The site on this pyruvate kinase from Hathewaya proteolytica posed a problem of mixed chemistry. A helix with exposed aliphatic and aromatic side chains, edged by glutamates, lay beside strands carrying both hydrophobic and charged groups. A binder had to cover the greasy parts without leaving the nearby charges buried and unpaired. All structures and effects described here came from a computational model, so they are plausible predictions that no experiment has checked.

Target sequence: MKLVRGIVDRFEGDFAVVEMDDESMLNIRKDRLPKGVREGIVLVIEDNCIRIDEEQTKRLEEEIKALEEELWK

Starting minibinder, 91 residues: DKLSVEEKAEKLMKLIKKIPKKLKDRKNRFAVPRIVKELLRRFIPRILEKFGSSDLDIVIEYLNLLKEELPDSPSIQEVLSEFIEAVKKKQ

The predicted pose of the binder on its target:
Amino acid sequence: MKLVRGIVDRFEGDFAVVEMDDESMLNIRKDRLPKGVREGIVLVIEDNCIRIDEEQTKRLEEEIKALEEELWK
Amino acid sequence: DKLSVEEKAEKLMKLIKKIPKKLKDRKNRFAVPRIVKELLRRFIPRILEKFGSSDLDIVIEYLNLLKEELPDSPSIQEVLSEFIEAVKKKQ
Repeated sequence: MKLVRGIVDRFEGDFAVVEMDDESMLNIRKDRLPKGVREGIVLVIEDNCIRIDEEQTKRLEEEIKALEEELWK
Repeated sequence: DKLSVEEKAEKLMKLIKKIPKKLKDRKNRFAVPRIVKELLRRFIPRILEKFGSSDLDIVIEYLNLLKEELPDSPSIQEVLSEFIEAVKKKQ
């Protein structure tokens, strides 16, 4: 059983397009996603379960914000 | 002015080159393409609004340098190519 991570890149119709750690794109139906999923959310995919990695999502958002602040200061 | 554009483009390049080193932790390595793409998506439109077409050659030069500096990510290469084309259309 393998645990795989991806980041929601965009939504297309009934699907979320998720960029996986090998940079491949995986289409996941919206009705399979936990509540609160939006662009930039880190997903953990394990067998039949998809969940939000809230810690990694927060770290990613903080890193992007810090880099953006540095770019424009 | 020309120095202002060059300074901003150079700063972006320096920040993007630091991202892989900052995310050397195994858990964060997969996020490097996303972070690079988000910075470009926030930077490039702002530059396009601020600078005229003659200054955009400098932006294209730096985007091409980034493509040479970051060869290992197909996702980053694709985004850089998309932005290079978008900048060329504004000229």

In the starting model, binder helices 1 and 2 lay against the target helix from L60 to W72, and helix 2 also reached the strands around target I7 and D9. Every mutation was made in the binder. Each variant was built on and compared with the reference, the best design up to that point.

The first variant combined I35L and L39F, and the calculation disfavored it. In helix 2, I35 had rested against target L60 and I64, and L39 against target L67 and E68. The variant could not be placed reliably on the target, so its contacts were unknown. Altered branching or added bulk may have spoiled the fit between the helices.

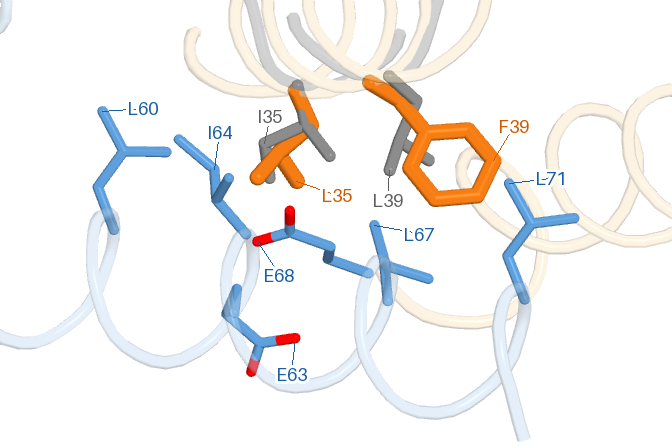
I35L and L39F near target L60, I64, L67 and E68, with old side chains gray, new ones orange and target residues blue. Throughout, dashed lines are the polar contacts of just the one model drawn; the text follows the consensus of the predictions, so the two can differ.

K11R with S73D left predicted affinity essentially unchanged. In helix 1, K11 had hydrogen-bonded to the backbone of target E70, and arginine extended this to the backbone of target L71 and K73. Meanwhile the loop residue D73 gave up serine's hydrogen bond to target E23, and binder S75 lost its bond to target E19. Gain and loss may have cancelled, and the reference was kept.

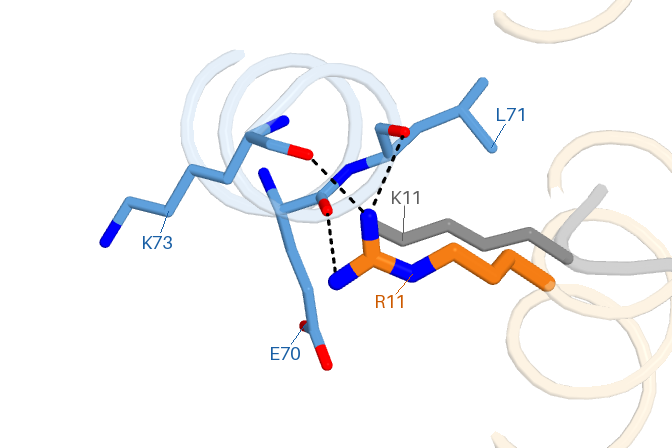
K11R beside target E70, L71 and K73.

For L12E with E38T, the predicted effect was neutral. L12 had lain against target L71, whereas glutamate only grazed target W72. Threonine preserved the contact of position 38 with target I64. Binder K11 lost its hold on the target, but K18 and I19 picked up target L71, perhaps in compensation. Neither mutation was kept.

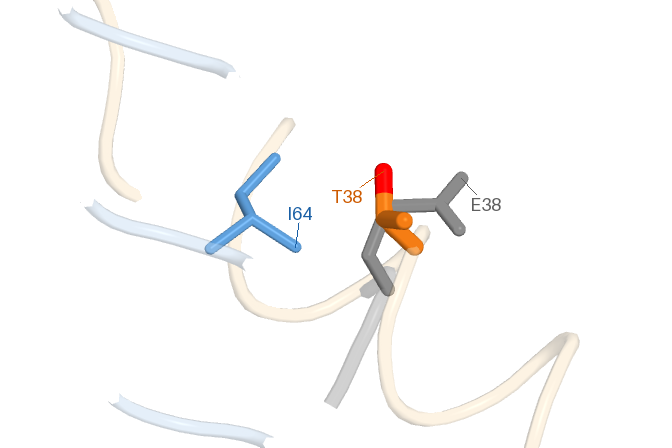
E38T next to target I64.

Predicted affinity was lower for K11R with L39Y. No dependable placement emerged to show what replaced the contacts of K11 with target E70 and L71, or of L39 with target L67 and E68. Since K11R had been tolerated in another pairing and both variants with a ring at 39 had fared alike, crowding there was the likelier cause.

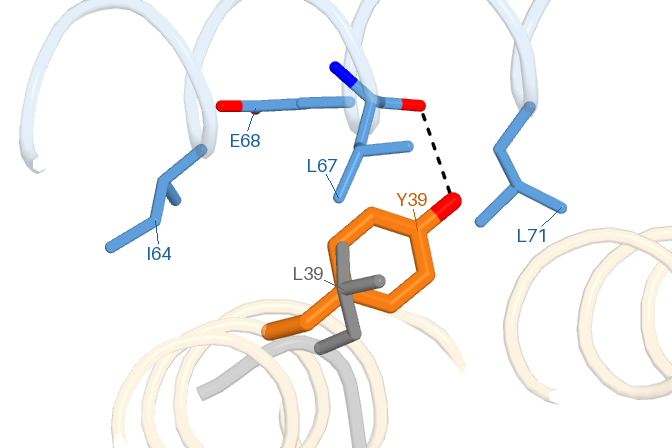
L39Y among target I64, L67, E68 and L71.

K8Y, on its own, improved the modelled interface. The lysine in helix 1 had made no lasting contact, while tyrosine lay against target W72, and binder K11 gained a hydrogen bond to the backbone of target L71. An aromatic ring is a natural partner for an exposed indole and probably shielded some of it from water. This variant became the reference.

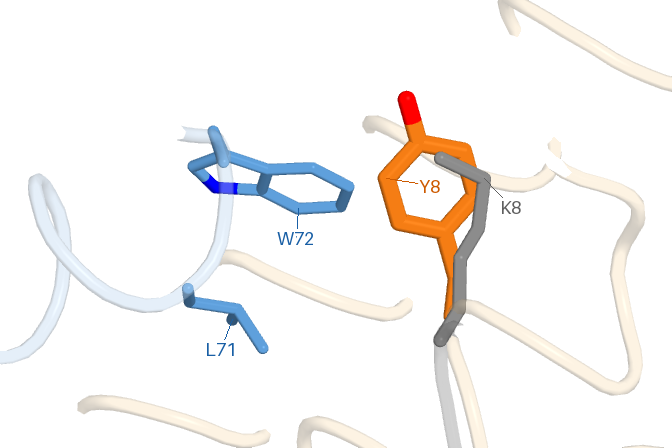
K8Y with target L71 and W72.

I47V made no appreciable difference to predicted affinity. Isoleucine in helix 2 had touched target W72, and the shorter valine hardly reached it. That contact seemed to matter little, perhaps because binder Y8, F43 and R46 also attended the indole. I47 stayed.

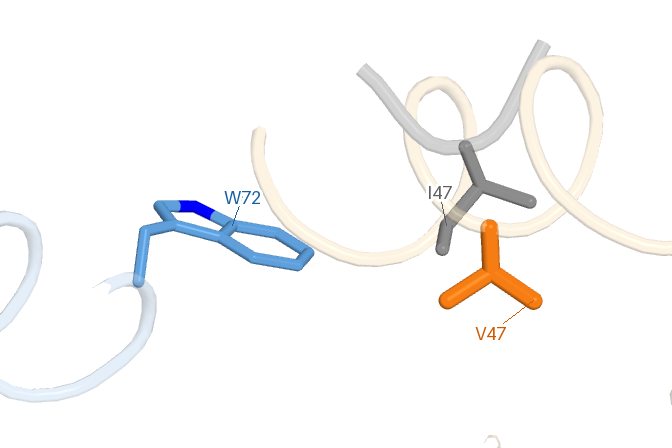
I47V near target W72.

The predicted effect of L12V was negative. Valine still met target L71, as leucine had, and the contacts lost were distant ones, between binder S75 and target E23. The local contacts did not explain the result, particularly as glutamate at 12 had been tolerated alongside E38T.

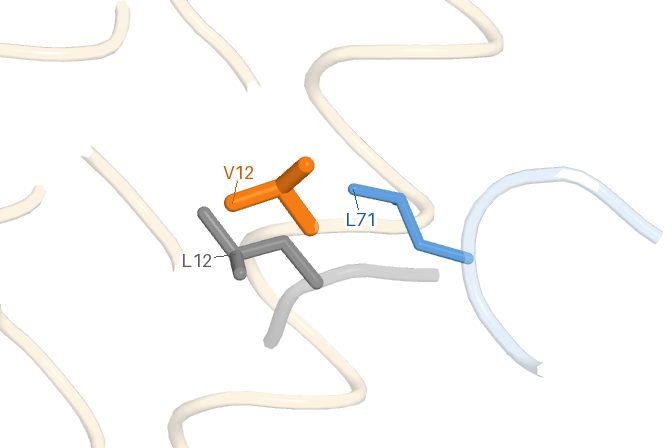
L12V beside target L71.

With L15I, the modelled interface neither improved nor deteriorated. Isoleucine retained leucine's contacts with target E70 and L71 and added target L67, while binder K18 formed a salt bridge to target E70. The extra contacts brought no net benefit, and leucine was retained.

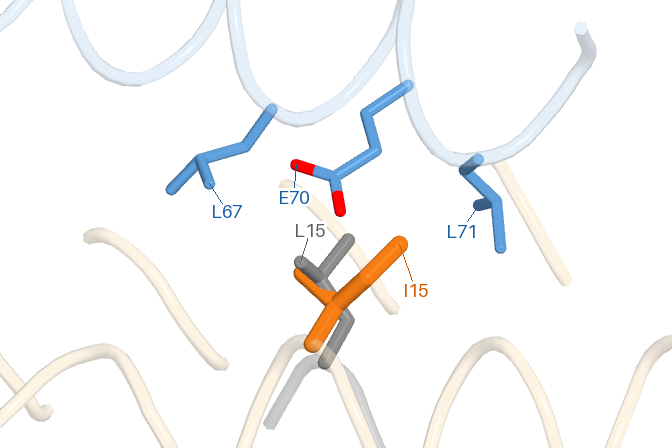
L15I facing target L67, E70 and L71.

R26Q with R34H gave higher predicted affinity. Loop position 26 held no persistent contact before or after. At 34, in helix 2, arginine had lain against target I7 and E39, and histidine lay against target I7 and G40. Binder N28 gained a hydrogen bond to target Q56, A31 reached target L60, and K37 bonded to the backbone of target D9, although S73 and S75 lost their bonds to target E23. A compact ring may have let this region settle differently, but the mutations were not tested apart. Both entered the reference.

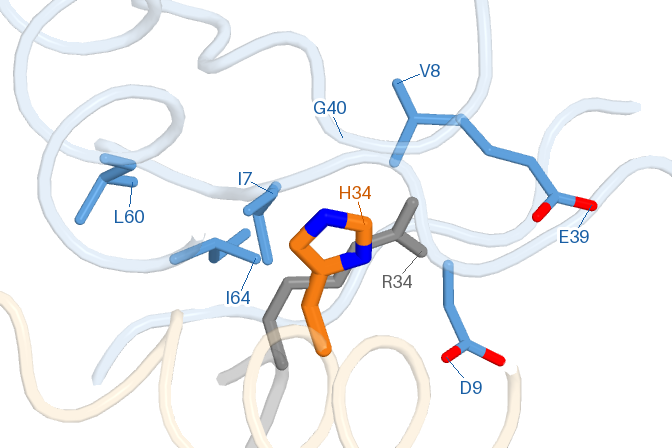
R34H with target I7, E39, G40 and neighboring residues.

N28S with F30M had no clear predicted effect. Serine dropped the loop's hydrogen bond to target Q56. At the start of helix 2, methionine covered target R5, G6, I7 and D21 as phenylalanine had, missing only V42. A flexible hydrophobic chain seemed an adequate substitute for the ring, but the reference stood.

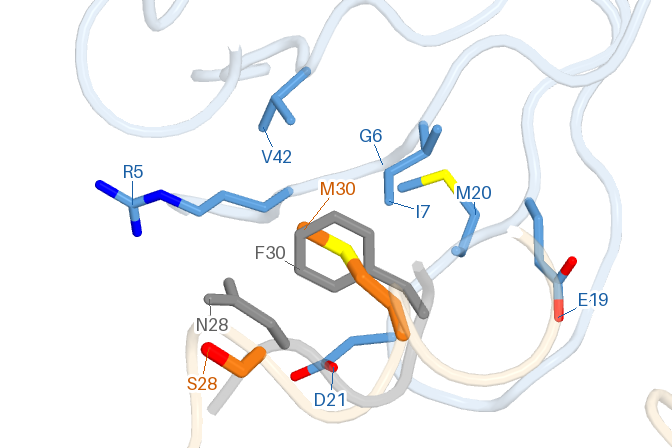
F30M and N28S, with target R5, G6, I7, D21 and V42 among the residues drawn.

The modelled interface deteriorated with N28W and F43L. Tryptophan kept the hydrogen bond to target Q56 and added contact with target V42, which binder F30 lost. Leucine at 43, in helix 2, still met target L71 and W72 and also reached target E68. However, binder K11 lost its bond to the backbone of target E70, and L15 left target L71. The new contacts may have come at the expense of helix 1.

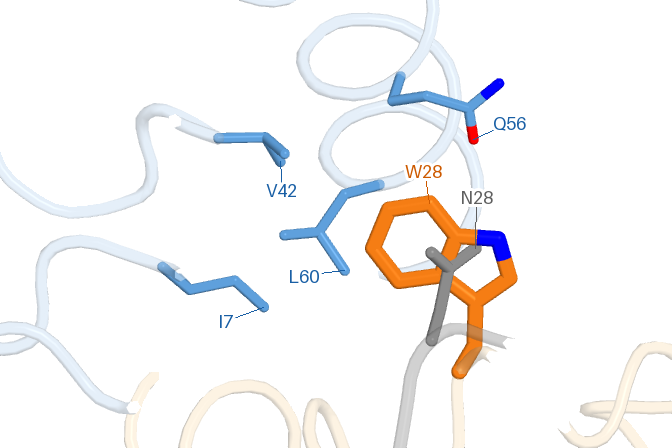
N28W near target I7, V42, Q56 and L60.

K11M lowered predicted affinity. Methionine preserved the nonpolar contact with target L71 but could not donate lysine's hydrogen bonds to the backbone of target E70, L71 and K73. Carbonyls at the end of a helix lack their usual partners and attract a positive group, so this single mutation suggested that K11 worked as a cap.

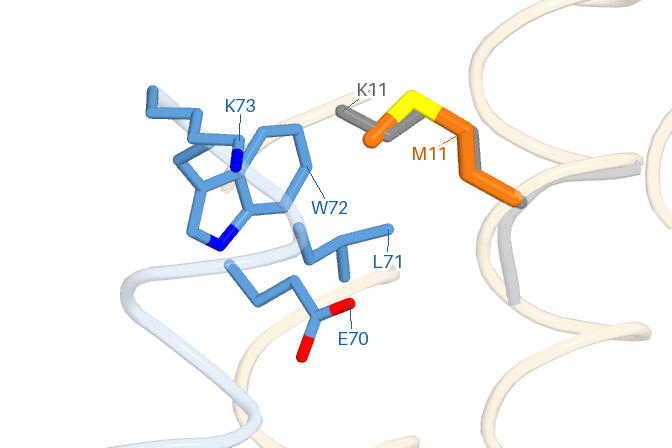
K11M at target residues E70 to K73.

The calculation disfavored Y8F, K22I and F43I together. F8 still touched target W72 and added L71, and I43 kept phenylalanine's contacts with both. In helix 1, I22 stayed beside target E63 but could not form lysine's salt bridge. That lost pairing was a plausible cost, though the missing ring at 43 or hydroxyl at 8 could have contributed.

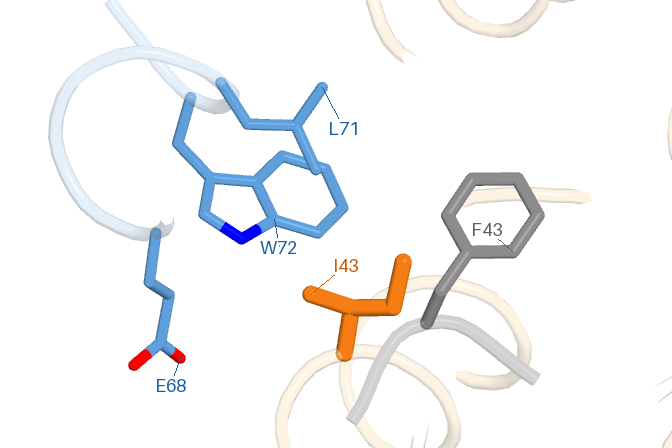
F43I facing target E68, L71 and W72.

K37L with F43W had a negative predicted effect. In helix 2, K37 had offered target D9 a salt bridge and a backbone hydrogen bond, whereas leucine merely brushed target D9 and E19. W43 kept contact with target L71 and W72, but binder K11 lost its bonds to the backbone of target E70 and L71. Either an unpaired acid or a bulky indole disturbing the cap could have been responsible.

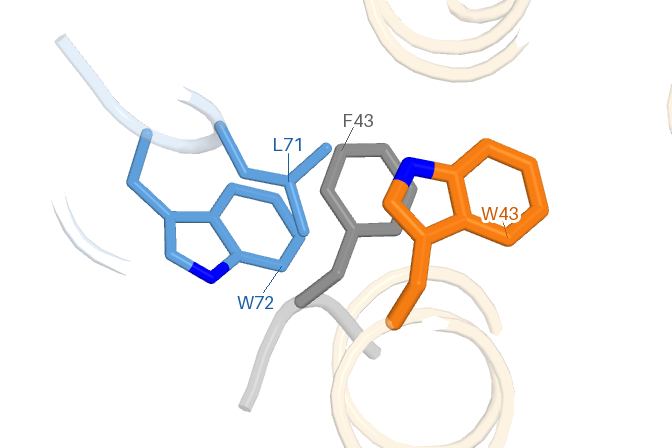
F43W against target L71 and W72.

Predicted affinity fell for the combination of L15I, E38K and S73Q. I15 again added target L67, and Q73 made no stable contact where serine had skimmed target E23. K38 kept contact with target I64 and turned a like-charge approach to target E39 into a salt bridge. Yet binder R41 lost its own bridge to that glutamate, and K37 its bond to the backbone of target D9. The charge reversal may only have exchanged partners in an already cationic stretch.

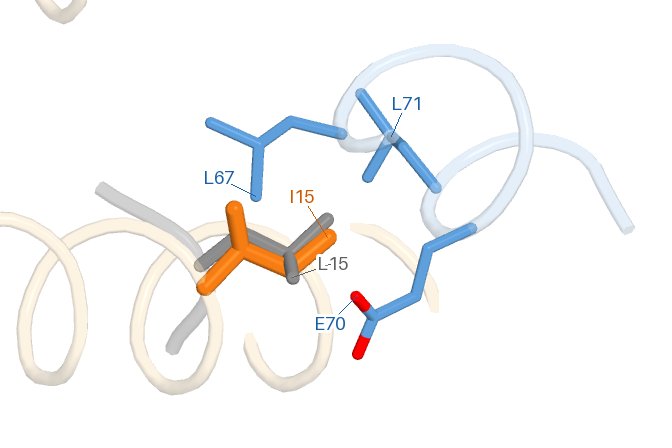
L15I alongside target L67, E70 and L71.

With H34Q and I35Y, predicted affinity was much lower. Q34 kept target I7 but lost histidine's contact with G40. Isoleucine at 35 had touched target I64, while tyrosine spread over target L60, E63, I64 and L67 and hydrogen-bonded to E63. Binder K22 lost its salt bridge to that glutamate, N28 its bond to target Q56, and A31 its contact with target L60. The large ring may have displaced better interactions, although H34Q could have shared the blame.

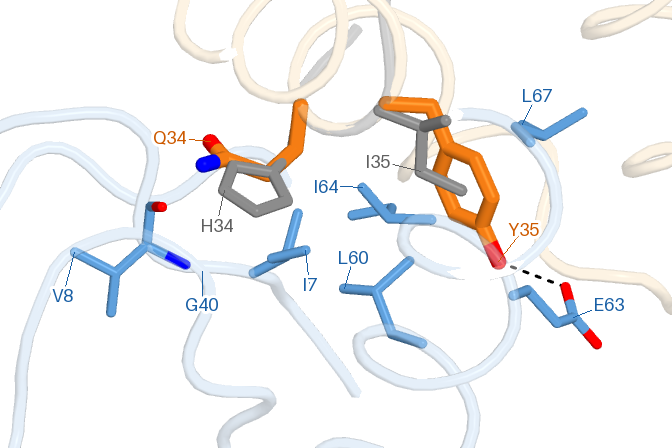
I35Y and H34Q, with target I7, G40, L60, E63, I64 and L67.

K27E, F30V and L39V together made the modelled interface deteriorate. Loop position 27 stayed free of the target, and V39 retained leucine's contact with target L67. V30, however, lost the whole patch that phenylalanine had covered, target R5, G6, I7, D21 and V42. Insufficient reach at 30 was the most evident explanation, though it was not isolated.

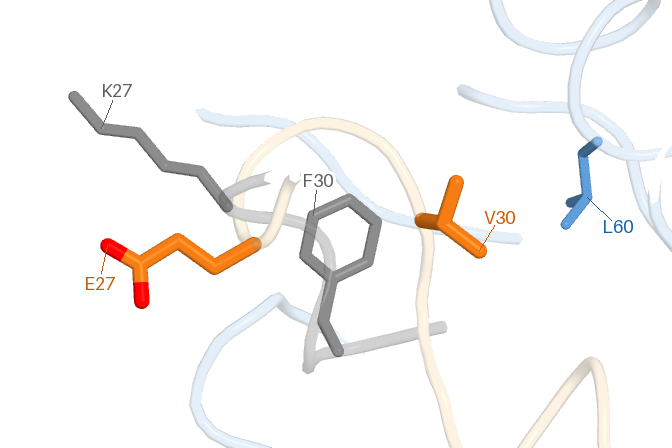
F30V and K27E near target L60, with the old binder superposed on the new pose.

The variant carrying K11R, F30M and E68V was favored by the calculation and became the reference. R11 kept lysine's bonds to the backbone of target E70, L71 and K73. M30 shifted from phenylalanine's patch around target I7 to target E19, D21 and E23. In the adjoining loop, binder K27 met target R5 and R29 formed a backbone hydrogen bond to target D21, while N28 released target Q56. Binder position 68, in helix 3, engaged the target as neither glutamate nor valine. Because K11R and F30M had each appeared in neutral variants, the gain may have required the combination or an indirect effect of E68V.

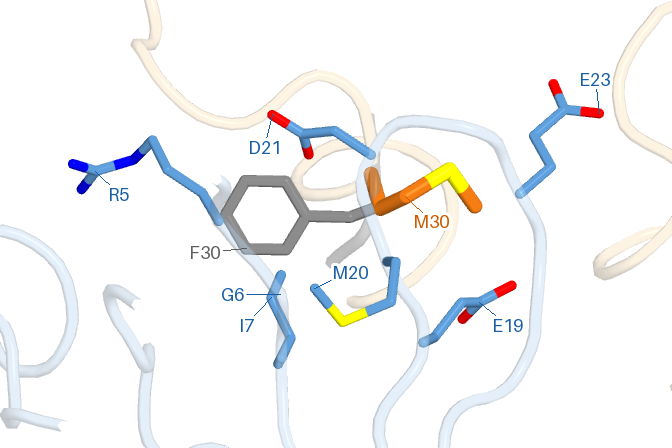
F30M with target R5, I7, E19, D21 and E23 among the residues drawn.

This last reference was the best design overall. It carried K8Y, K11R, R26Q, F30M, R34H and E68V, its predicted affinity was far higher than that of the start, and its interface was modelled with confidence.

Final sequence: DKLSVEEYAERLMKLIKKIPKKLKDQKNRMAVPHIVKELLRRFIPRILEKFGSSDLDIVIEYLNLLKVELPDSPSIQEVLSEFIEAVKKKQ

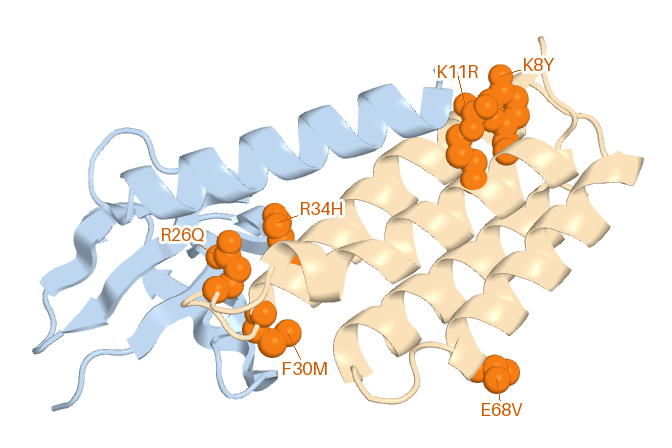
The final complex, with the target pale blue, the binder pale orange and side chains that differ from the start as orange spheres.

Taken together, the predictions favored a close hydrophobic fit to target L60, I64, L67, L71 and W72. On the binder, this meant an aromatic ring at 8, phenylalanine at 43, leucine at 12 and medium aliphatic side chains at 15, 19, 35 and 39. They favored lysine or arginine at binder position 11 to cap the target helix, and retention of binder K22 opposite target E63 and K37 opposite target D9 and E19. Over the target strands, the preferred designs had methionine or phenylalanine at binder position 30 and histidine at 34.

The calculation disfavored the single mutations L12V and K11M. On the weaker evidence of combined mutations, it also argued against rings at binder positions 35 and 39, a short side chain at 30, replacing F43, and nonpolar residues at 22 or 37. Added contacts were no guarantee of higher predicted affinity, especially when existing hydrogen bonds and salt bridges were lost along the way.